The target is a bacterial DUF2442 domain-containing protein.

Target sequence: MSSHQNAYAQNIQCTEYDLLVDLQDGRRLSIPLSWFPRLQTATPSQRENYVLMGGGLGVHWPELDEDISVEGLLRGQKVSQ

Starting nanobody binder, numbered sequentially rather than by an antibody scheme: DVQLQASGGGSVQAGGSLRLSCVASQNIEDMLSVGWYRQVPGSQRERVALIVNDEIKYAGSVEGRFTISRDNAKNSIYLQMNNLKPEDSAVYYCRALLDGSYWGQGTQVTVSS

Predicted structure:
Amino acid sequence: MSSHQNAYAQNIQCTEYDLLVDLQDGRRLSIPLSWFPRLQTATPSQRENYVLMGGGLGVHWPELDEDISVEGLLRGQKVSQ
Amino acid sequence: DVQLQASGGGSVQAGGSLRLSCVASQNIEDMLSVGWYRQVPGSQRERVALIVNDEIKYAGSVEGRFTISRDNAKNSIYLQMNNLKPEDSAVYYCRALLDGSYWGQGTQVTVSS
């Protein structure tokens, strides 16, 4: 089955070290915040200020100009260097 | 895998206009976000314009002068640049987010005083 199967984020949390993405199918992704320098250096308020794109296929942080694809996270893609 | 081809750059005098185009290899309706970025040598790429959740956002330095749009039938994203200034000179890149981030090859814009 292609990697385009629906994987929708429903909740986003940042811990001190990790970005946590809860998916609607019950899975939870944990990705190091060091992959996302803008999130890593952001305040808790900025991290909490996010919107879901495409019903959860992606996540956008307006104050940080950071956006990510859930499919990209599942594939282990690093943010562009 | 999404391929993006940007075009429309060139040289103009200050006050002039250019229209950049970016053709995608997949339906742009399916993209989570699309936008235009620019880069001058020695600097990081900066966001110029973005469409996300059908909302449009601009960098403050271009707001009121630049307009991003899309044409789903042509799988194309546009940047209309009016009242160009020398500080707008840069390589302009289109970007699309889908199952990852995809970038066009860039098109040079040069504005002379």

Every structure here is a model, and every binding outcome is a prediction computed from that model rather than a measurement.

## Variant 1: L50Y/K57N

L50Y/K57N probably improves binding. Both positions lie in the binder's CDR2. L50 only grazes the target's H60, whereas Y50 packs against it and forms a hydrogen bond to it. Tyrosine is a natural partner for histidine, offering both a flat ring and a hydroxyl. K57 brushes the target's H60 and P62, while N57 makes no lasting contact. Elsewhere, the hydrogen bond from binder S33 to target D67 disappears.

The new contacts suggest that the tyrosine supplies the gain, but the two edits arrive together, so neither can be credited alone. Both carry forward, and this variant becomes the reference, the best design so far.

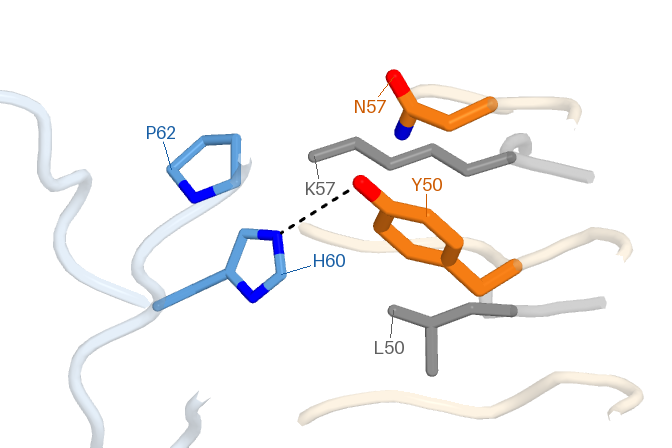
L50Y/K57N near target H60 and P62, with old side chains in gray, new ones in orange and target residues in blue. Dashes in these pictures mark polar contacts in a single prediction; a bond that most other predictions lack is treated as absent in the text.

## Variant 2: L32F

It would seem that L32F leaves affinity for the target far lower. In the reference, L32 of CDR1 packs against the target's M53, L57 and S69, a largely hydrophobic patch. With phenylalanine, the model no longer places the binder reliably, so there are no new contacts to read. The edit keeps the side chain hydrophobic, which suggests a problem of fit: the rigid ring may be too bulky for this spot. L32 stays.

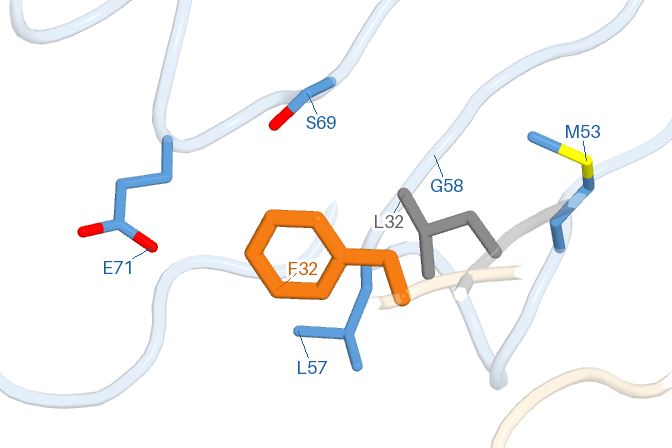
L32F with target M53, L57, G58, S69 and E71.

## Variant 3: M31L

With M31L present, the binder's hold on the target is expected to stay about the same. Position 31 sits beside L32 in CDR1, but neither methionine nor leucine makes steady contact with the target from there. Exchanging one hydrophobic side chain for another presumably matters little when neither takes part in the interface. The reference keeps M31.

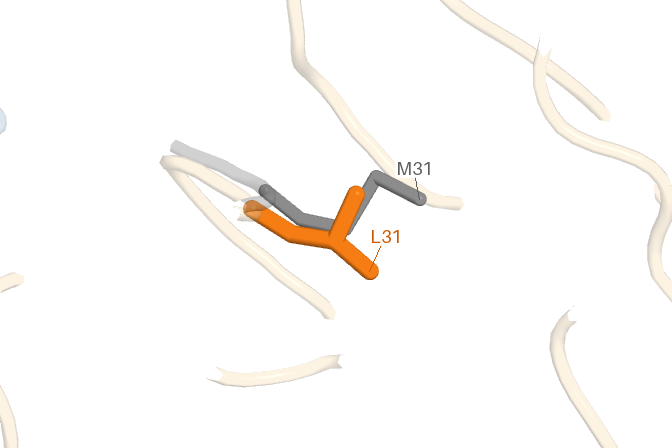
L replacing M at binder position 31, with no target residue close enough to be drawn.

## Variant 4: L97V

When L97V goes into the binder, predicted affinity for the target falls. L97, in CDR3, packs against the target's M53 and D67. Valine is one carbon shorter and branches next to the backbone, and it makes only glancing contact with target M53, D67, I68 and S69.

Some polar contacts appear elsewhere. Binder S33 regains its hydrogen bond to target D67, and the binder's framework residue R47 adds a salt bridge to D67 and a hydrogen bond to the backbone of target W61. These apparently do not make up for the looser packing, which suggests that position 97 needs more reach than valine has. The edit is dropped.

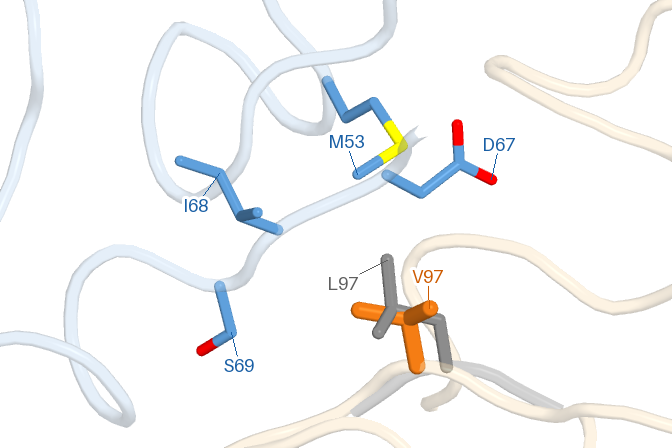
L97V with target M53, D67, I68 and S69.

## Variant 5: R95L/D99N

With R95L/D99N, predicted binding suffers badly. Both edits remove a charge from CDR3. In the reference, binder R95 forms a salt bridge with target D67, while binder D99 forms one with target R75 and also lies against target E71. Leucine cannot pair with a carboxylate, and asparagine keeps the shape of aspartate without its charge.

The variant yields no trustworthy bound arrangement. Losing the salt bridges is a plausible cause, though the paired edit cannot show whether one loss or both are responsible. R95 and D99 remain.

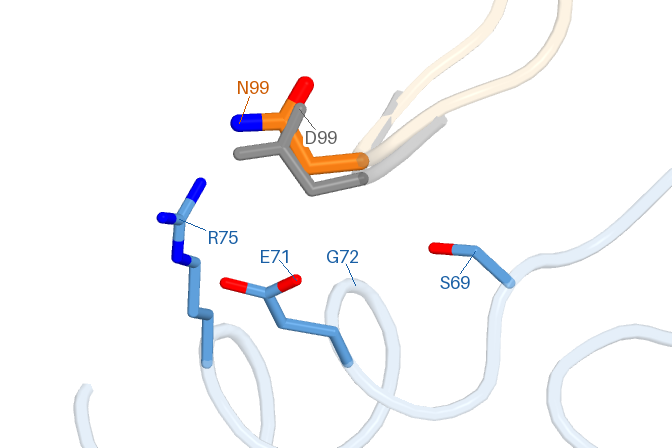
The D99N edit with target S69, E71, G72 and R75.

## Variant 6: V52N

Binding strength for the V52N variant is predicted to be lower than for the reference. V52, in CDR2, packs against M53 and H60 on the target's strands. Asparagine keeps the contact with M53 but loses the one with H60. Binder N53 gains packing against target M53, binder L97 against target I68, and a backbone hydrogen bond appears between binder R45 and target R38, yet the net result is a loss. A polar amide is probably a poorer match than valine's methyl groups for a methionine side chain and a histidine ring. V52 is retained.

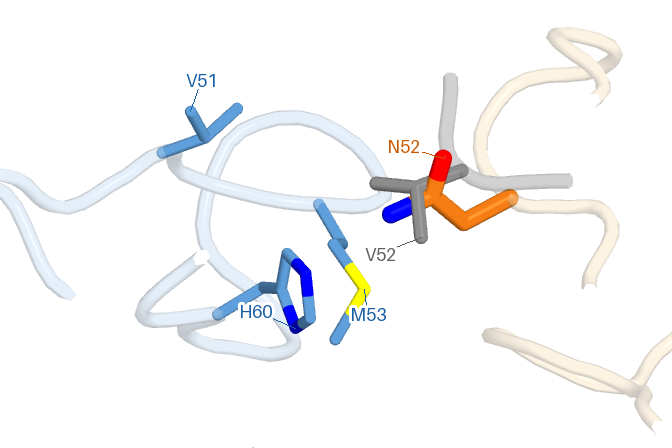
V52N with target V51, M53 and H60.

## Variant 7: V52S

V52S probably impairs binding severely. Serine is both smaller and more polar than the valine that rests on target M53 and H60, and the model cannot settle on a bound position for this variant. Together with V52N, this suggests that the site wants nonpolar bulk. Asparagine may fare less badly because it is still large enough to pack against M53. The reference is unchanged.

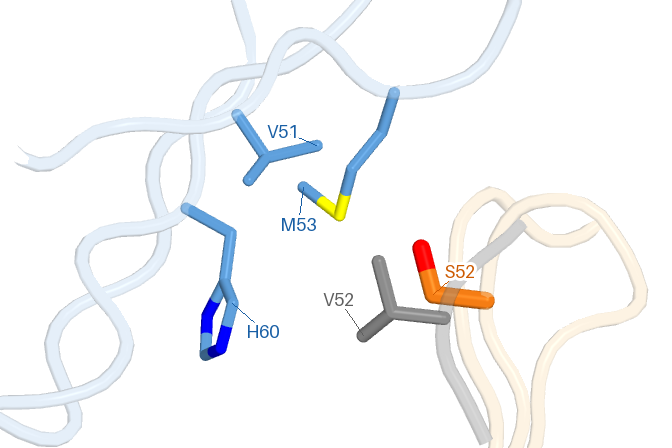
V52S with target V51, M53 and H60.

## Variant 8: L32A

L32A appears to leave predicted affinity far lower. Alanine cuts the side chain back to a methyl group, removing most of what leucine presents to target M53, L57 and S69, and no dependable complex emerges. Since the larger phenylalanine also fares badly, the patch may need to be filled quite precisely. L32 is kept.

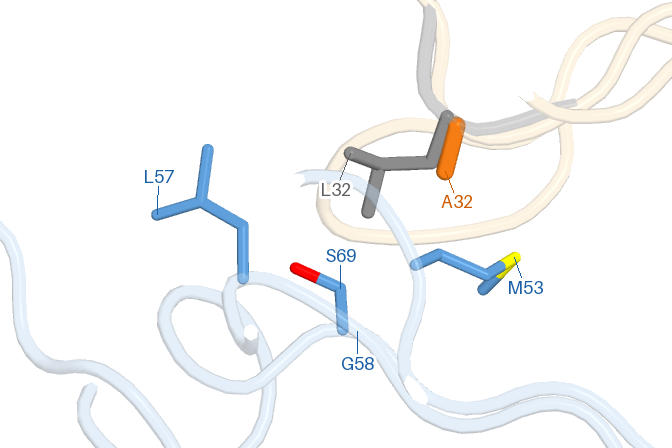
L32A laid onto the earlier design's pose, with target M53, L57, G58 and S69.

## Variant 9: L32I

Provided L32I is present, the binder's hold on the target is expected to loosen sharply. Isoleucine has the same size as leucine and similar hydrophobicity, but it branches one carbon closer to the backbone. Even this small change leaves the binder's placement uncertain. The inference is that shape matters at position 32: leucine's forked tip may meet target M53, L57 and S69 in a way that isoleucine cannot copy. The edit is not adopted.

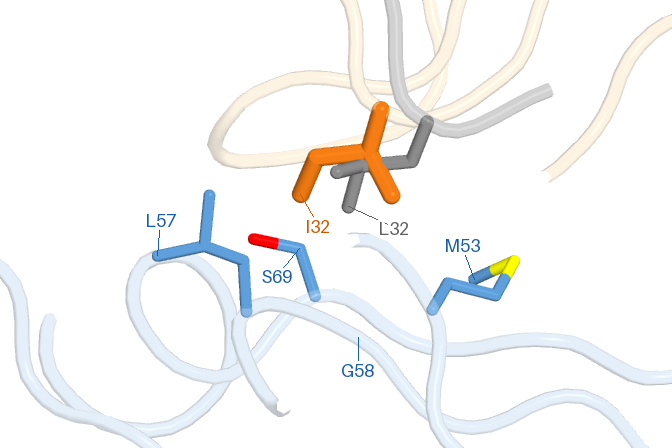
L32I with target M53, L57, G58 and S69.

## Variant 10: L97M

When L97M enters the binder, computed affinity for the target rises. Leucine packs against target M53 and D67. Methionine gives up M53 but lies along D67, I68 and S69, a continuous stretch of target strand. Binder S101 also gains a hydrogen bond to the backbone of target S80. A longer, flexible, nonpolar side chain seems able to follow this surface, in keeping with the loss seen for the shorter valine. M97 carries forward, and the reference is now L50Y/K57N/L97M.

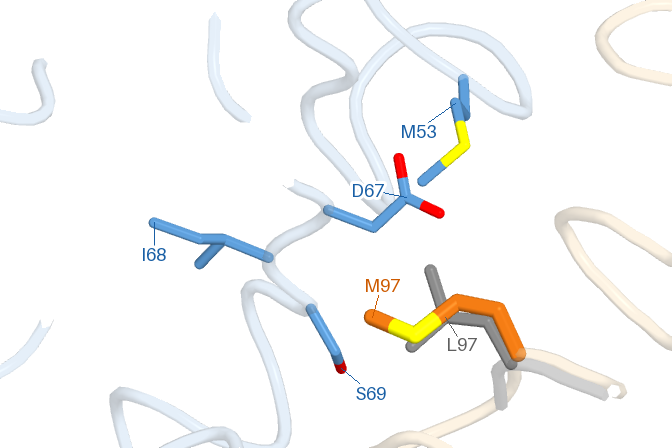
L97M with target M53, D67, I68 and S69.

## Variant 11: M97K

In the case of M97K, modelled binding suffers heavily. Lysine is long and unbranched like methionine, and its positive charge might look suited to target D67. However, the packing along D67, I68 and S69 gives way to a complex that the model cannot define with confidence. Length alone is apparently not enough. Burying a charged amine is costly, and binder R95 already supplies a partner for D67. M97 stays.

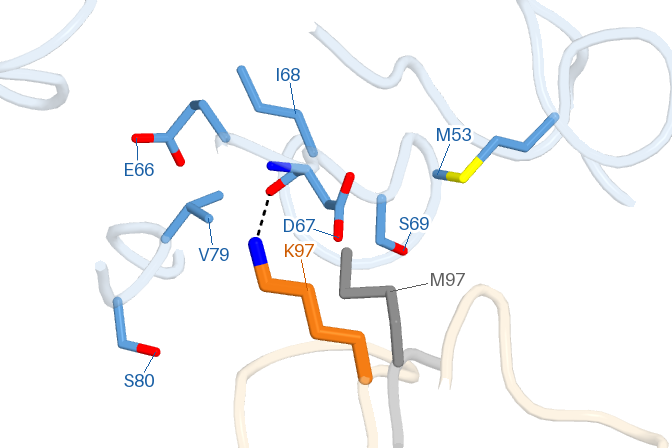
M97K with target M53, E66, D67, I68, S69, V79 and S80.

## Variant 12: L32D

Predicted binding strength for the L32D variant is far below that of the reference. In the current reference, L32 packs against target M53 and L57. Aspartate branches at the same carbon as leucine, but it is shorter on nonpolar surface and brings a negative charge to two hydrophobic side chains. No reliable binding mode is found, which suggests that a leucine-like outline also needs leucine-like chemistry. The edit is set aside.

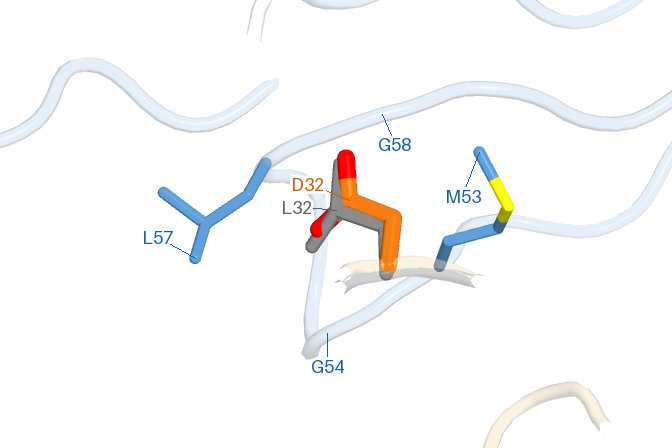
L32D laid onto the earlier design's pose, with target M53, G54, L57 and G58.

## Variant 13: L32R/Y50F

L32R/Y50F probably weakens binding greatly. Arginine puts a long, charged side chain where leucine meets target M53 and L57. Phenylalanine keeps the ring at binder position 50 but lacks the hydroxyl, so it cannot reproduce tyrosine's hydrogen bond to target H60. The model gives no convincing placement for the pair. Given the earlier results at position 32, arginine alone could account for this, so the value of the hydroxyl remains unknown. Neither edit is kept.

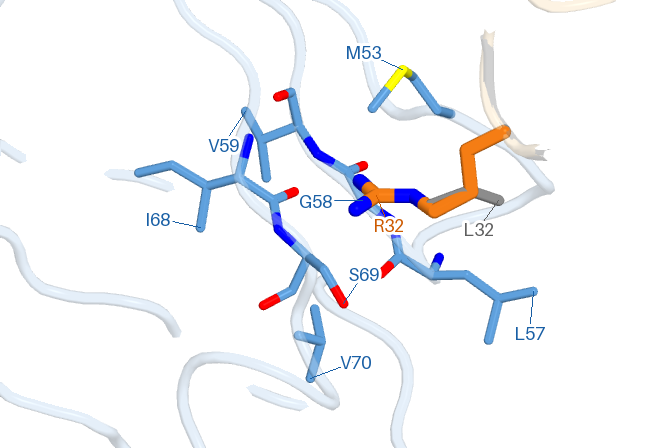
The L32R edit laid onto the earlier design's pose, with target residues including M53, L57, G58 and S69.

## Variant 14: L32I/D99L

It would seem that L32I/D99L leaves affinity much lower. Isoleucine again alters the shape presented to target M53 and L57, while leucine at binder position 99 removes the charge that pairs with target R75. The bound position is unresolved. L32I already causes a large predicted loss by itself in an earlier reference, so this variant says little about D99. Both edits are dropped.

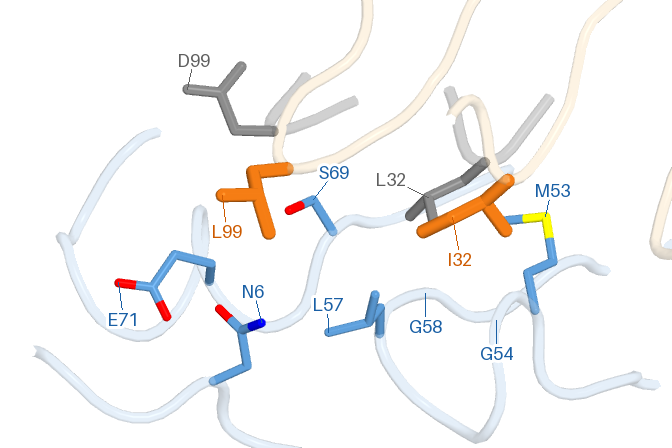
L32I/D99L with target residues including M53, L57, S69 and E71.

## Variant 15: L32K/Y50L

With L32K/Y50L in place, the binder's grip is predicted to slacken greatly. Lysine brings a charge to the hydrophobic patch at target M53 and L57. Y50L restores the starting leucine, which only grazed target H60, in place of a tyrosine that packs and hydrogen bonds there. The model finds no credible way to seat this binder. Both edits plausibly hurt, but their shares cannot be separated. L32 and Y50 remain.

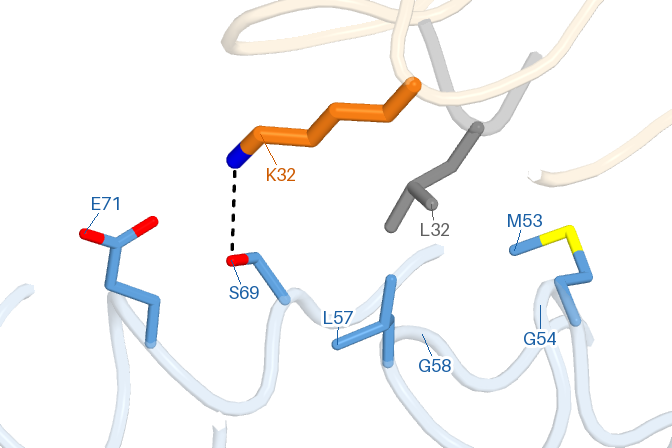
The L32K edit with target residues including M53, G54, L57 and G58.

## Variant 16: L32T

Putting L32T into the binder makes predicted affinity fall steeply. Threonine is shorter than leucine, carries a hydroxyl and branches near the backbone as isoleucine does. It therefore seems a poor match for target M53 and L57 in size, polarity and shape alike, and the modelled complex is again unreliable. The reference keeps L32.

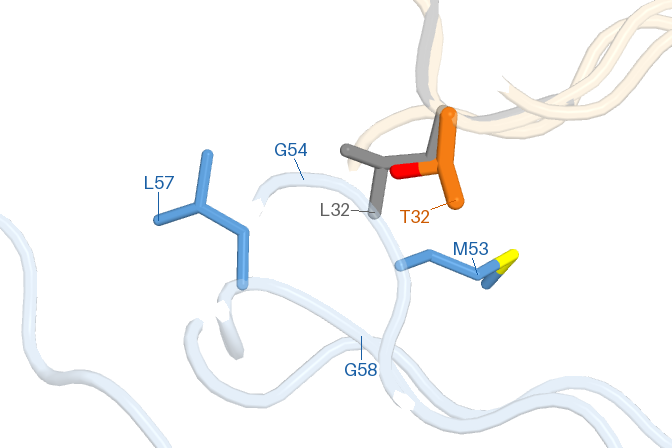
L32T laid onto the earlier design's pose, with target M53, G54, L57 and G58.

## Variant 17: M97F

With M97F, predicted binding improves greatly. Phenylalanine keeps methionine's packing along target D67, I68 and S69, recovers the contact with M53 that leucine had, and extends to S80 near the end of the target chain. Its broad, uncharged ring seems to cover at once the surfaces that leucine and methionine each cover in part. The same side chain that fares so badly at position 32 apparently has room here. F97 carries forward.

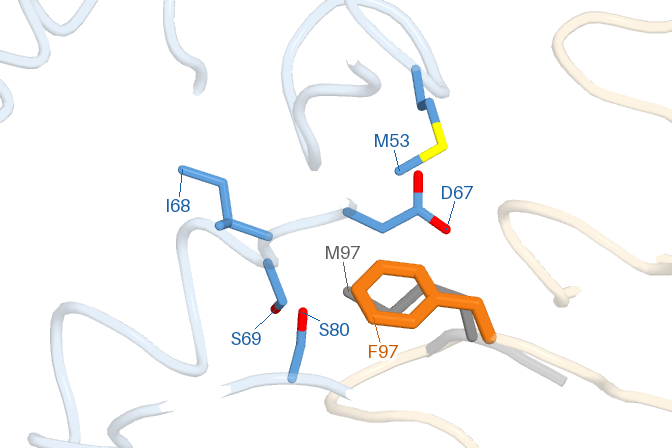
M97F with target M53, D67, I68, S69 and S80.

## The resulting design

The best design overall is variant 17, which differs from the start by L50Y/K57N/L97F. It is predicted to bind far better than the starting nanobody, and its interface is modelled with confidence.

Final sequence: DVQLQASGGGSVQAGGSLRLSCVASQNIEDMLSVGWYRQVPGSQRERVAYIVNDEINYAGSVEGRFTISRDNAKNSIYLQMNNLKPEDSAVYYCRAFLDGSYWGQGTQVTVSS

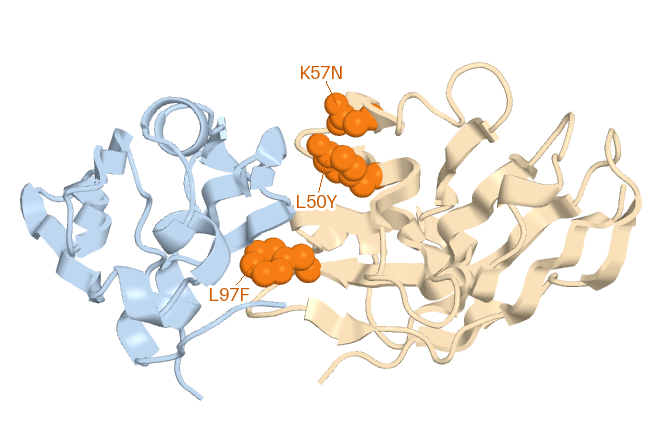
The whole final complex, with the target in pale blue, the binder in pale orange and the side chains that differ from the start as orange spheres.

## What this target wants from a binder

The predictions favor nonpolar packing around target M53, which binder L32, V52 and F97 all touch. Position 32, which also meets target L57, appears the most exacting: every variant that replaces its leucine fares far worse. At position 52, valine against target M53 and H60 is preferred to polar asparagine or serine. Position 97 rewards a large hydrophobic side chain along target D67 to S69, with phenylalanine ahead of methionine, then leucine, then valine.

Polar contacts surround this core in the final model. Binder Y50 packs against and hydrogen bonds to target H60, although its benefit is never tested in isolation. Binder R95 forms a salt bridge with target D67, and is only ever edited together with D99, whose bridge to target R75 is absent from the final model. Among the untested positions, framework residues Y37 and R47 engage target D65 through a hydrogen bond and a salt bridge respectively. Binder R47 also bonds to the backbone of target P62, binder N53 bonds to the backbone of target L52 and G54, and binder S101 rests against target Q81.

The predictions argue against replacing L32, making position 52 polar, shortening position 97 or giving it a positive charge, and removing the charges of R95 and D99 together. Position 31, which makes no steady contact, tolerates a conservative swap but gains nothing from it.